# Antibody substitutions against a Helicobacter Spx/MgsR family regulator

The target is an Spx/MgsR family transcriptional regulator from Helicobacter: MKKCAKIYGIRNCGSVQKALKFLELANVRYDFIDFKLNPPSQADITRWCEIFGIESLLNSKGMTYKKLGLGKQNLNLEDKLKQIEQHPTLIKRPIIEIYETLDTKQPKEFLIGFDETKYKATFSDS

The starting Fv, with heavy (HC) and light (LC) chains each numbered sequentially: VH: QVQLQQSGAELVRPGTSVKMSCKAAGYSFDDYFMGWIKQRPGHGLEWIGDIEPFEGIINYNEKFKVKATLTADTSSVTAYMQLSSLTSEDSAIYYCTRYENSALAYWGQGTLVTVSA VL: DIVMTQSPSSLAMSVGQKVTLSCKSSQSLYDKNWNEDFLAWYQQKPGQSPKMLVYFASNRASGVPDRFIGSGSGTDFTLTISSVQAEDLADYFCQQDYGPSFTFGAGTKLELK

A model of the two together, with the target as the first chain:
């Protein structure tokens, strides 16, 4: 059974396009979850924060972070999570949740951003 | 290649509004803030504001906060700026620009607005 | 607003001469989060849109000739044209993006003698 994936992000984003192209060329079955149509819930954001850590999840080198002035504020974790919920473009993208089989209800592996070497290692058995 | 194509020149009367467009091509529109710059002959360059097209996050120069309204339509890949309550001080060339690395990497050709009684 | 002061206001040069343009900001443009100075340089030829030459104070934009050299940090920045060419006749602007509003210098007009 091949791995299946959920990929979250913004379809027109450059890093998301690279990830989608990789998954298609590797014949990985996936569902794309567009942040515009399906904004991440607080539960999603909390889950990803636990998996990746806030420093990896929050795109602190992004223009949204800069334009909102977040680097000049002493935000605690709760404040940062609230900002991410209000502004999904703060999320480093794509986020990929990977399932071992079609019957698997919980993802077993997680990726953030596009990294071809990591993607090759993760999907090499697909 | 990146292209920003702006709408044509506008001749308008004082007290009216004008809406101009900036159609983007050659890049992922949702990835970048679109900025707007005013230039009058002899007055240099003034930043009006910028918009993030995906969420609609908008930052305005305080001087233009009442004057300008920024919008974006991701389905048509177009950013818009509306100027209200026009006066002779609003006669200028207006540029759209794409932000990258905290700078204005790409510029449209400009839209000339002339406010004439 | 951060005030950007450019000098000189105008300059006449012969082809091949070295030109140094000054840009000073009223406060530091260094951002600790990005580890960069938020200073850019633009060239505007008559009748044309501005063109970015330099971003982050010293990074030359793609397609910009090697003779354009941005330098400086904090509050003091320079754009050097190592050997001026005829096509370099233009207005040159510096711009900051550290504060809440982008601001530009008044510009330096470069004329060929």
């Amino acid at each position: 059974m091949k791995k299946c994936a959920k990929i979250y992000g913004i379809r027109n984003c450059g890093s998301v396009q690279k990830a989608l192209k990789f998954l298609e060329l590797a014949n990985v079955r996936y569902d794309f979850i567009d942040f515009k149509l399906n904004p991440p819930s607080q539960a999603d954001i909390t889950r990803w924060c636990e998996i990746f850590g806030i420093e990896s999840l929050l795109n602190s080198k992004g223009m949204t972070y800069k334009k909102l002035g977040l680097g000049k504020q002493n935000l605690n974790l709760e404040d940062k999570l609230k900002q991410i919920e209000q502004h999904p473009t703060l999320i480093k993208r794509p986020i990929i949740e990977i399932y071992e089989t079609l019957d698997t209800k919980q993802p077993k592996e997680f990726l953030i951003g596009f990294d071809e070497t990591k993607y090759k290692a993760t999907f090499s058995d697909s | 290649q990146v292209q920003l194509q702006q709408s044509g020149a506008e001749l308008v009367r004082p007290g009216t509004s004008v809406k101009m467009s900036c159609k983007a091509a050659g890049y992922s529109f949702d990835d970048y803030f679109m900025g707007w710059i005013k230039q009058r002959p002899g007055h240099g360059l003034e930043w009006i504001g910028d918009i993030e097209p995906f969420e609609g996050i908008i930052n305005y120069n305080e001087k233009f906060k009442v004057k300008a309204t920024l919008t974006a339509d991701t389905s048509s890949v177009t950013a818009y700026m509306q100027l209200s309550s026009l006066t002779s001080e609003d006669s200028a060339i207006y540029y759209c620009t794409r932000y990258e690395n905290s700078a204005l990497a790409y510029w449209g050709q400009g839209t000339l607005v002339t406010v004439s009684a | 607003d951060i005030v950007m002061t450019q000098s000189p206001s105008s300059l006449a040069m012969s082809v091949g001469q070295k030109v140094t343009l000054s840009c000073k900001s009223s406060q530091s443009l260094y951002d600790k989060n990005w580890n960069e100075d938020f200073l850019a340089w633009y060239q505007q030829k008559p009748g044309q849109s501005p063109k970015m030459l330099v971003y982050f104070a010293s990074n030359r934009a793609s397609g910009v000739p090697d003779r354009f050299i941005g330098s400086g940090s904090g509050t003091d920045f320079t754009l050097t044209i190592s050997s001026v060419q005829a096509e370099d006749l233009a207005d040159y602007f510096c711009q900051q993006d550290y504060g809440p509003s982008f601001t530009f210098g008044a510009g330096t007009k470069l004329e060929l003698k």

All structures and binding changes here come from a model's assessment of each mutant's interface, not from measurement.

## HC S102Y and LC F38K

HC S102Y with LC F38K is predicted to impair binding. In the starting design, the current lead, LC F38 rests against target K66, which HC S102 grazes. The mutant cannot be placed reliably, but a lysine beside K66 may be repelled, and tyrosine may crowd the site.

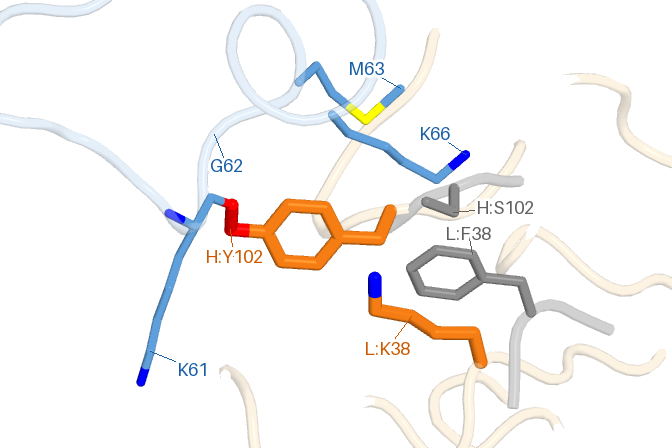
HC S102Y and LC F38K near target M63 and K66, with old side chains gray, new ones orange and target residues blue. The close-ups each come from a single predicted structure, whose polar contacts are dashed; some don't hold up in repeat predictions, and the text doesn't count them.

## HC S28R and HC D50M

Combining HC S28R and D50M sharply impairs predicted binding. S28 hydrogen-bonds to the backbone of target N12, and D50 forms a salt bridge with target K67. The mutant's pose is uncertain, though methionine plainly cannot supply the countercharge.

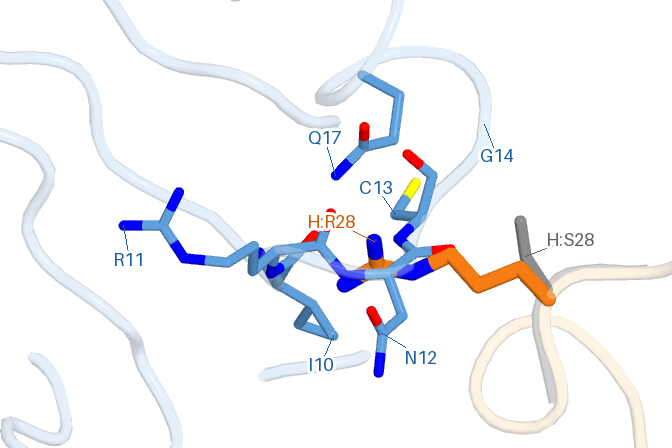
HC S28R, overlaid on the earlier pose, near target N12, C13 and Q17.

## HC F33L and LC D97R

A large loss of binding is predicted for HC F33L with LC D97R. F33 lies against target M63, T64 and K67, while D97 pairs with target K66 and K67. No dependable structure emerges. Leucine offers less surface, and arginine would probably repel both lysines.

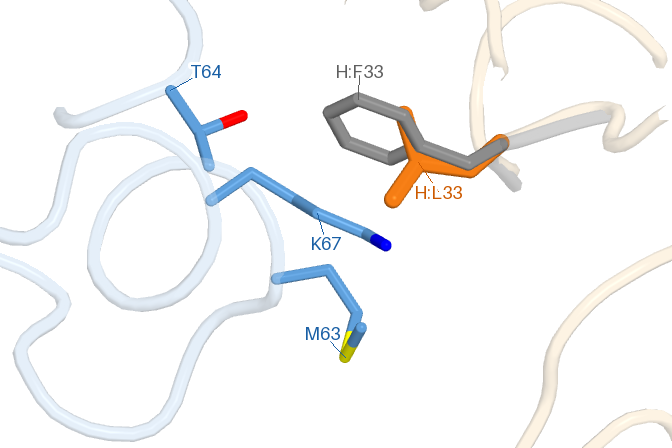
HC F33L, overlaid on the earlier pose, beside target M63, T64 and K67.

## HC I57K and LC N33L

HC I57K plus LC N33L is expected to impair binding. I57 contacts target H87, and N33 hydrogen-bonds to the backbone of target S60. Leucine lacks asparagine's polar amide, but with the pose unresolved, either substitution could be responsible.

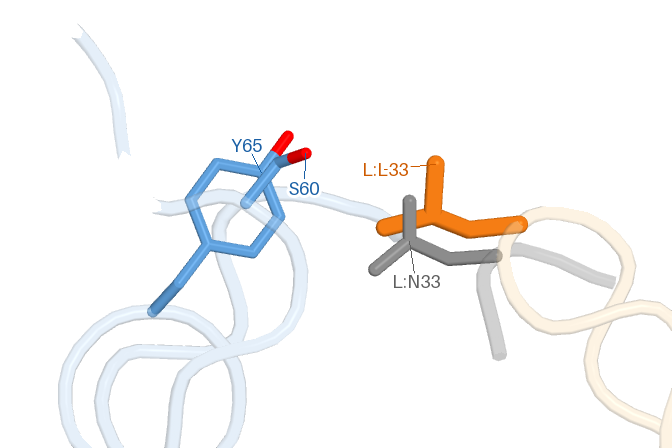
LC N33L near target S60 and Y65.

## HC E55F and LC Y98L

Predicted binding holds steady with HC E55F and LC Y98L. F55 keeps contact with target P88 and T89 but gives up glutamate's hydrogen bonds to T89, and L98 scarcely reaches target K72, which tyrosine engaged. New hydrogen bonds to target K36, K66 and K67 may compensate. The current lead stays.

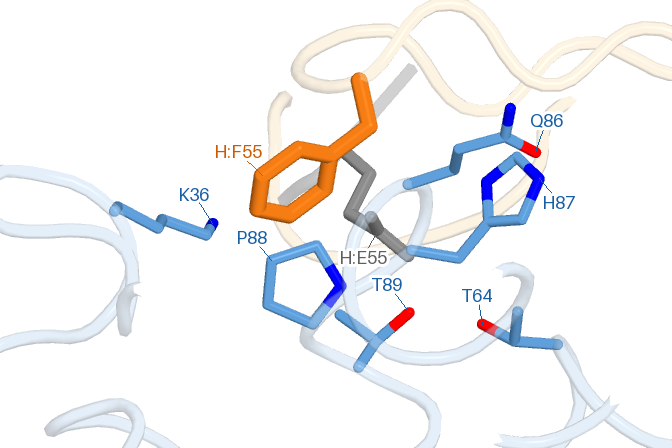
HC E55F beside target H87, P88 and T89.

## HC F33Y and HC Y99R

The HC F33Y and Y99R mutant is predicted to impair binding. Both original rings contact target M63 and K67, and Y99 hydrogen-bonds to K67. Its placement is unreliable, but arginine would again bring positive charge toward a lysine.

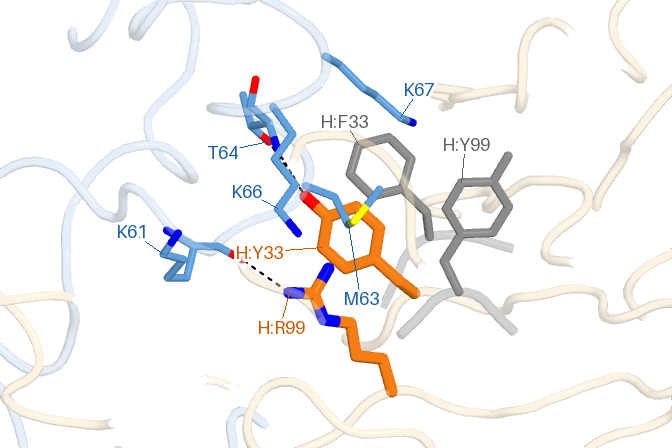
HC F33Y and Y99R near target M63, T64 and K67.

## HC D30G and HC E55F

Pairing HC D30G with E55F impairs modelled binding. D30 touches target I10 and hydrogen-bonds to target N12, and glycine has no side chain to do so. Since E55F was tolerated earlier, D30G is the likelier cause, although the accompanying substitution differs and no clear pose confirms this.

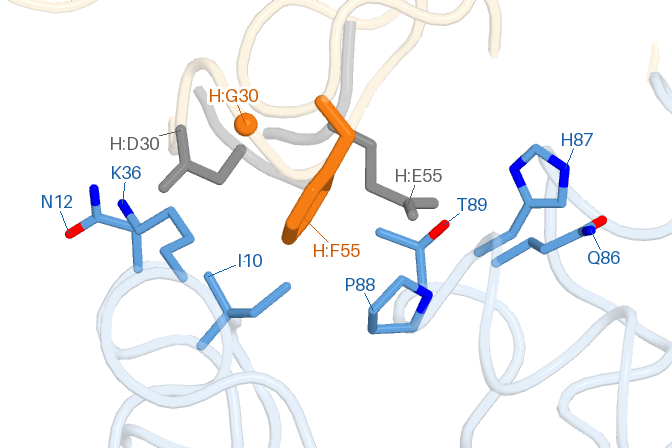
HC D30G and E55F near target I10, N12, P88 and T89.

## HC S102L and LC F38E

HC S102L with LC F38E leaves predicted binding essentially unchanged. L102 lies more fully against target M63 and K66 than serine does, and E38 replaces ring contact with a salt bridge to K66. LC D97 loses its own bridge to that lysine, suggesting an exchange with no net gain. Neither substitution is kept.

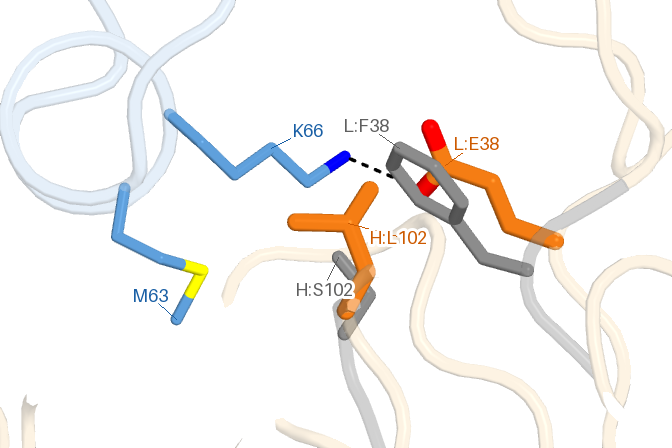
HC S102L and LC F38E beside target M63 and K66.

## HC S28F and HC F33W

Together, HC S28F and F33W are predicted to improve binding greatly. F28 trades serine's backbone hydrogen bond for broad contact with target N12, C13, G14 and Q17. W33 still covers target M63, T64 and K67, and adds a hydrogen bond to T64, something an indole can donate and a phenyl ring cannot. HC F54 and N59 also gain hydrogen bonds to target K36 and K67, respectively. The two substitutions cannot be credited separately, and both enter the current lead.

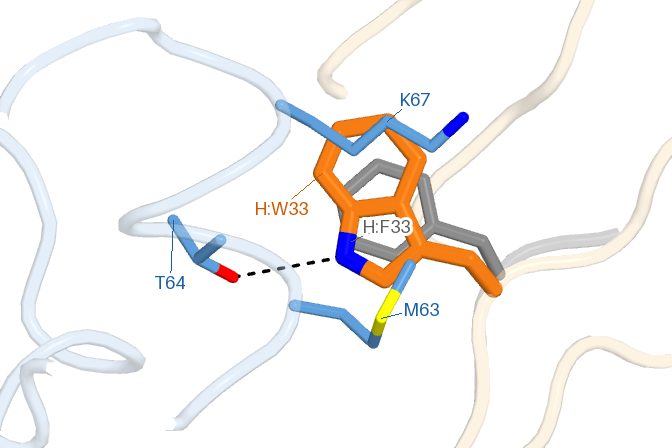
HC F33W against target M63, T64 and K67.

## HC D31S and HC F54Q

Relative to this new lead, HC D31S with F54Q is predicted to impair binding. S31 loses aspartate's hydrogen bond to the backbone of target G14 and only skims that surface. Q54 still reaches target I10, K36 and T89 but leaves F35, suggesting that a polar amide fills this partly hydrophobic site poorly.

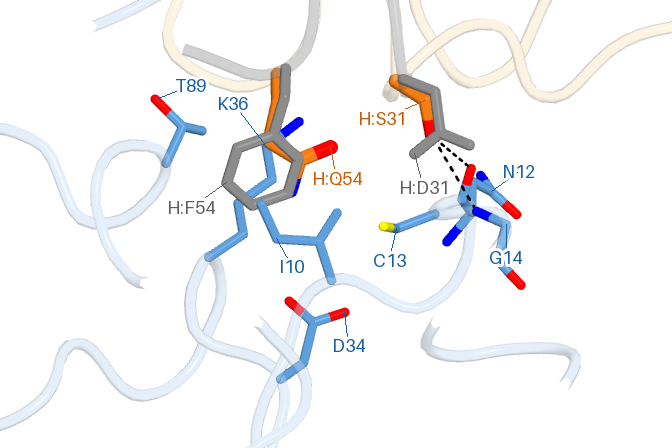
HC D31S and F54Q near target I10, C13, G14 and K36.

## HC F54K and HC E55G

Modelled binding is severely impaired by HC F54K with E55G. K54 loses target F35 and K36 and sits near target R93, where repulsion is likely. G55 gives up the hydrogen bonds to target H87 and T89. HC E52 makes new bonds to target T64 and T89, apparently too little to compensate.

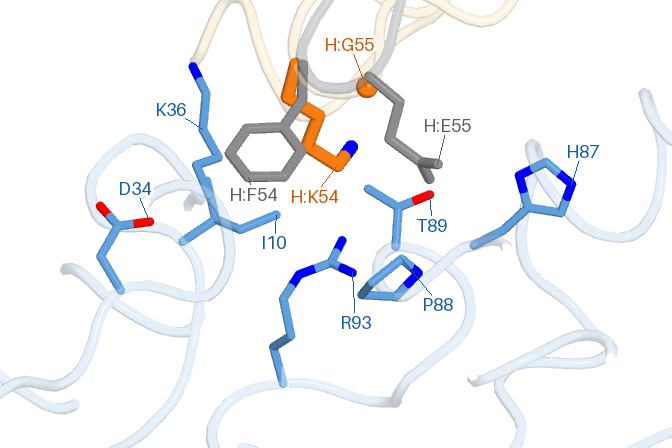
HC F54K and E55G near target I10, T89 and R93.

## HC D50E and HC E52L

No appreciable change in binding is predicted for HC D50E with E52L. The longer acid preserves the salt bridge to target K67, and L52 settles against target T89, which glutamate only brushed. HC D31 gains a bridge to target R93 but loses its bond to G14. The current lead is retained.

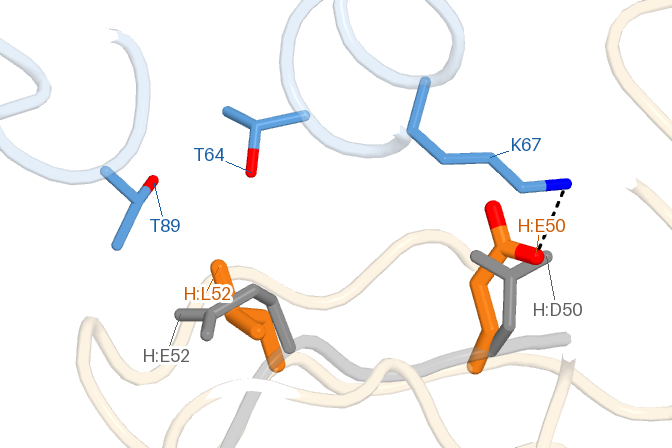
HC D50E and E52L beside target T64, K67 and T89.

## LC F38L and LC S101T

LC F38L plus S101T is predicted to improve binding. Leucine, like phenylalanine, lies against target K66, while position 101 makes no lasting contact before or after. Elsewhere, HC D31 gains a salt bridge to target R93 and LC W34 gains contact with target M63. The benefit may therefore be indirect. Both substitutions join the current lead.

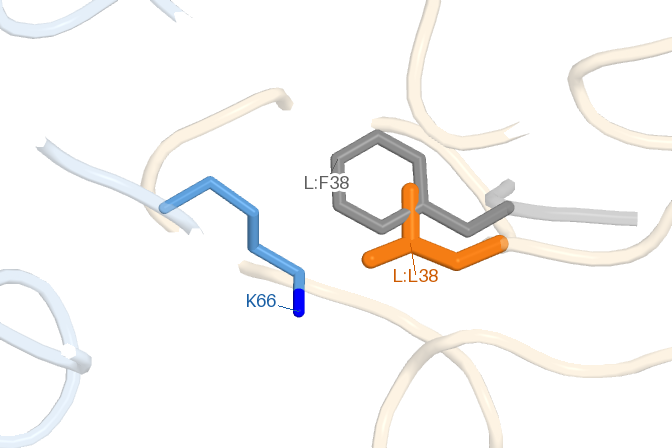
LC F38L beside target K66.

## HC F54L and HC E55Q

HC F54L with E55Q is expected to impair binding substantially. L54 loses target F35 and T89, and Q55 keeps a hydrogen bond to T89 but lets go of target H87 and P88. HC D31 also loses its bridge to target R93. Even these conservative substitutions appear to leave the patch poorly covered.

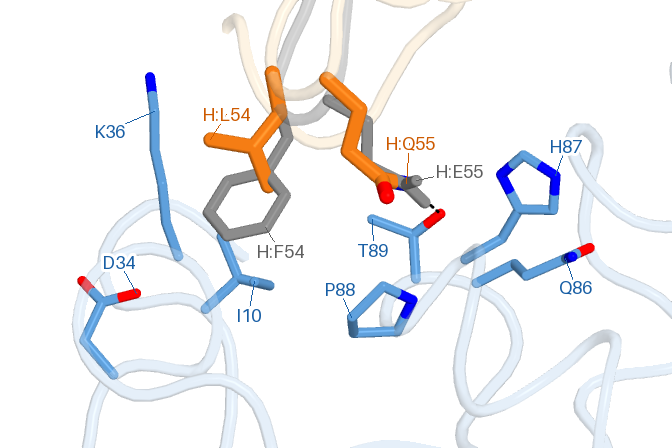
HC F54L and E55Q near target I10, K36, H87 and T89.

## HC D31Y and HC Y99F

For HC D31Y with Y99F, the model predicts strongly impaired binding. Y31 touches target C13 and R93 but loses the hydrogen bond to G14 and the salt bridge to R93. F99 stays against target M63 and K67, yet lacks the hydroxyl that bonded to K67. Ring contact seems a poor replacement for these polar interactions.

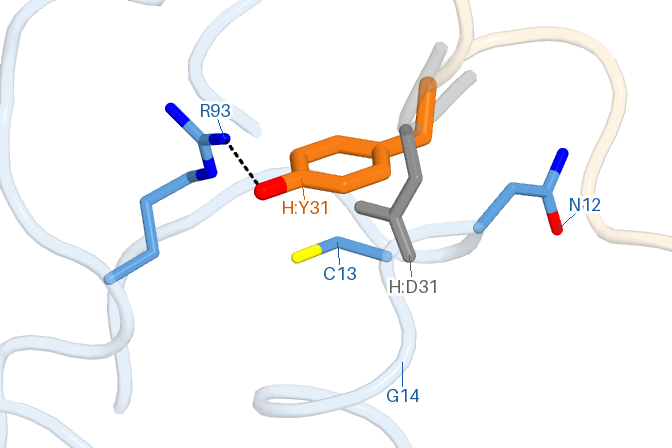
HC D31Y near target C13, G14 and R93.

## HC I58L and LC F102S

HC I58L with LC F102S is predicted to improve binding. Neither position contacts the target consistently in either form. However, HC S102 and the LC G99 backbone gain hydrogen bonds to target K66, and the LC P100 backbone gains one to target K67, while HC D31 loses its bridge to target R93. A shift in the neighboring loops is a plausible cause. Both substitutions are kept.

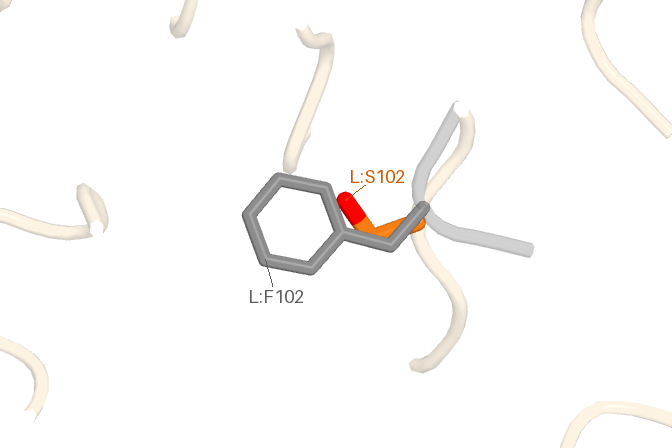
LC F102S, with no target residue close enough to be drawn.

## What the predictions favor

The best design carries HC S28F, F33W and I58L with LC F38L, S101T and F102S, and is predicted to bind far better than the start: VH: QVQLQQSGAELVRPGTSVKMSCKAAGYFFDDYWMGWIKQRPGHGLEWIGDIEPFEGILNYNEKFKVKATLTADTSSVTAYMQLSSLTSEDSAIYYCTRYENSALAYWGQGTLVTVSA VL: DIVMTQSPSSLAMSVGQKVTLSCKSSQSLYDKNWNEDLLAWYQQKPGQSPKMLVYFASNRASGVPDRFIGSGSGTDFTLTISSVQAEDLADYFCQQDYGPTSTFGAGTKLELK

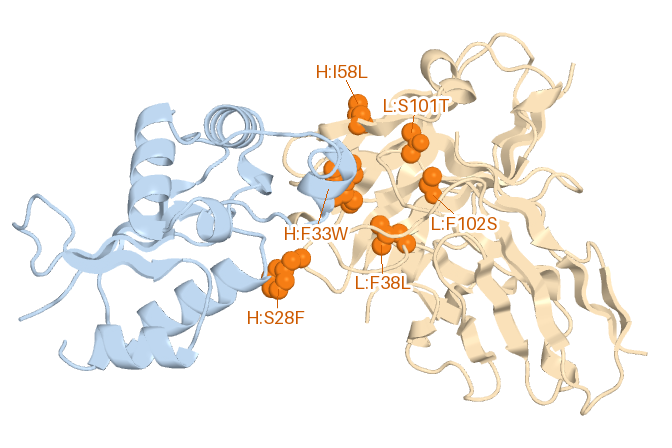
The whole final complex, with the target pale blue, the binder pale orange and substituted side chains as orange spheres.

Because substitutions came in pairs, individual preferences are inferences. Around target K66 and K67, the predictions favor acids at HC 50 and LC 97, tyrosine at HC 99 and leucine at LC 38. The adjoining target M63 and T64 suit tryptophan at HC 33, which combines a broad ring with a hydrogen-bond donor.

The target surface from I10 to Q17 favors phenylalanine at HC 28, with aspartates at HC 30 and 31. Target I10, F35 and K36 suit phenylalanine at HC 54, where every replacement came with weaker predicted binding. Glutamate at HC 55 engages target H87 to T89, although phenylalanine can be tolerated there. Noncontacting positions, such as HC 58 and LC 101 and 102, are also worth varying.

The predictions argue against shrinking the rings at HC 33 and 54, and against adding positive charge near the target's lysines and R93. Every mutant that introduced lysine or arginine is predicted to impair binding.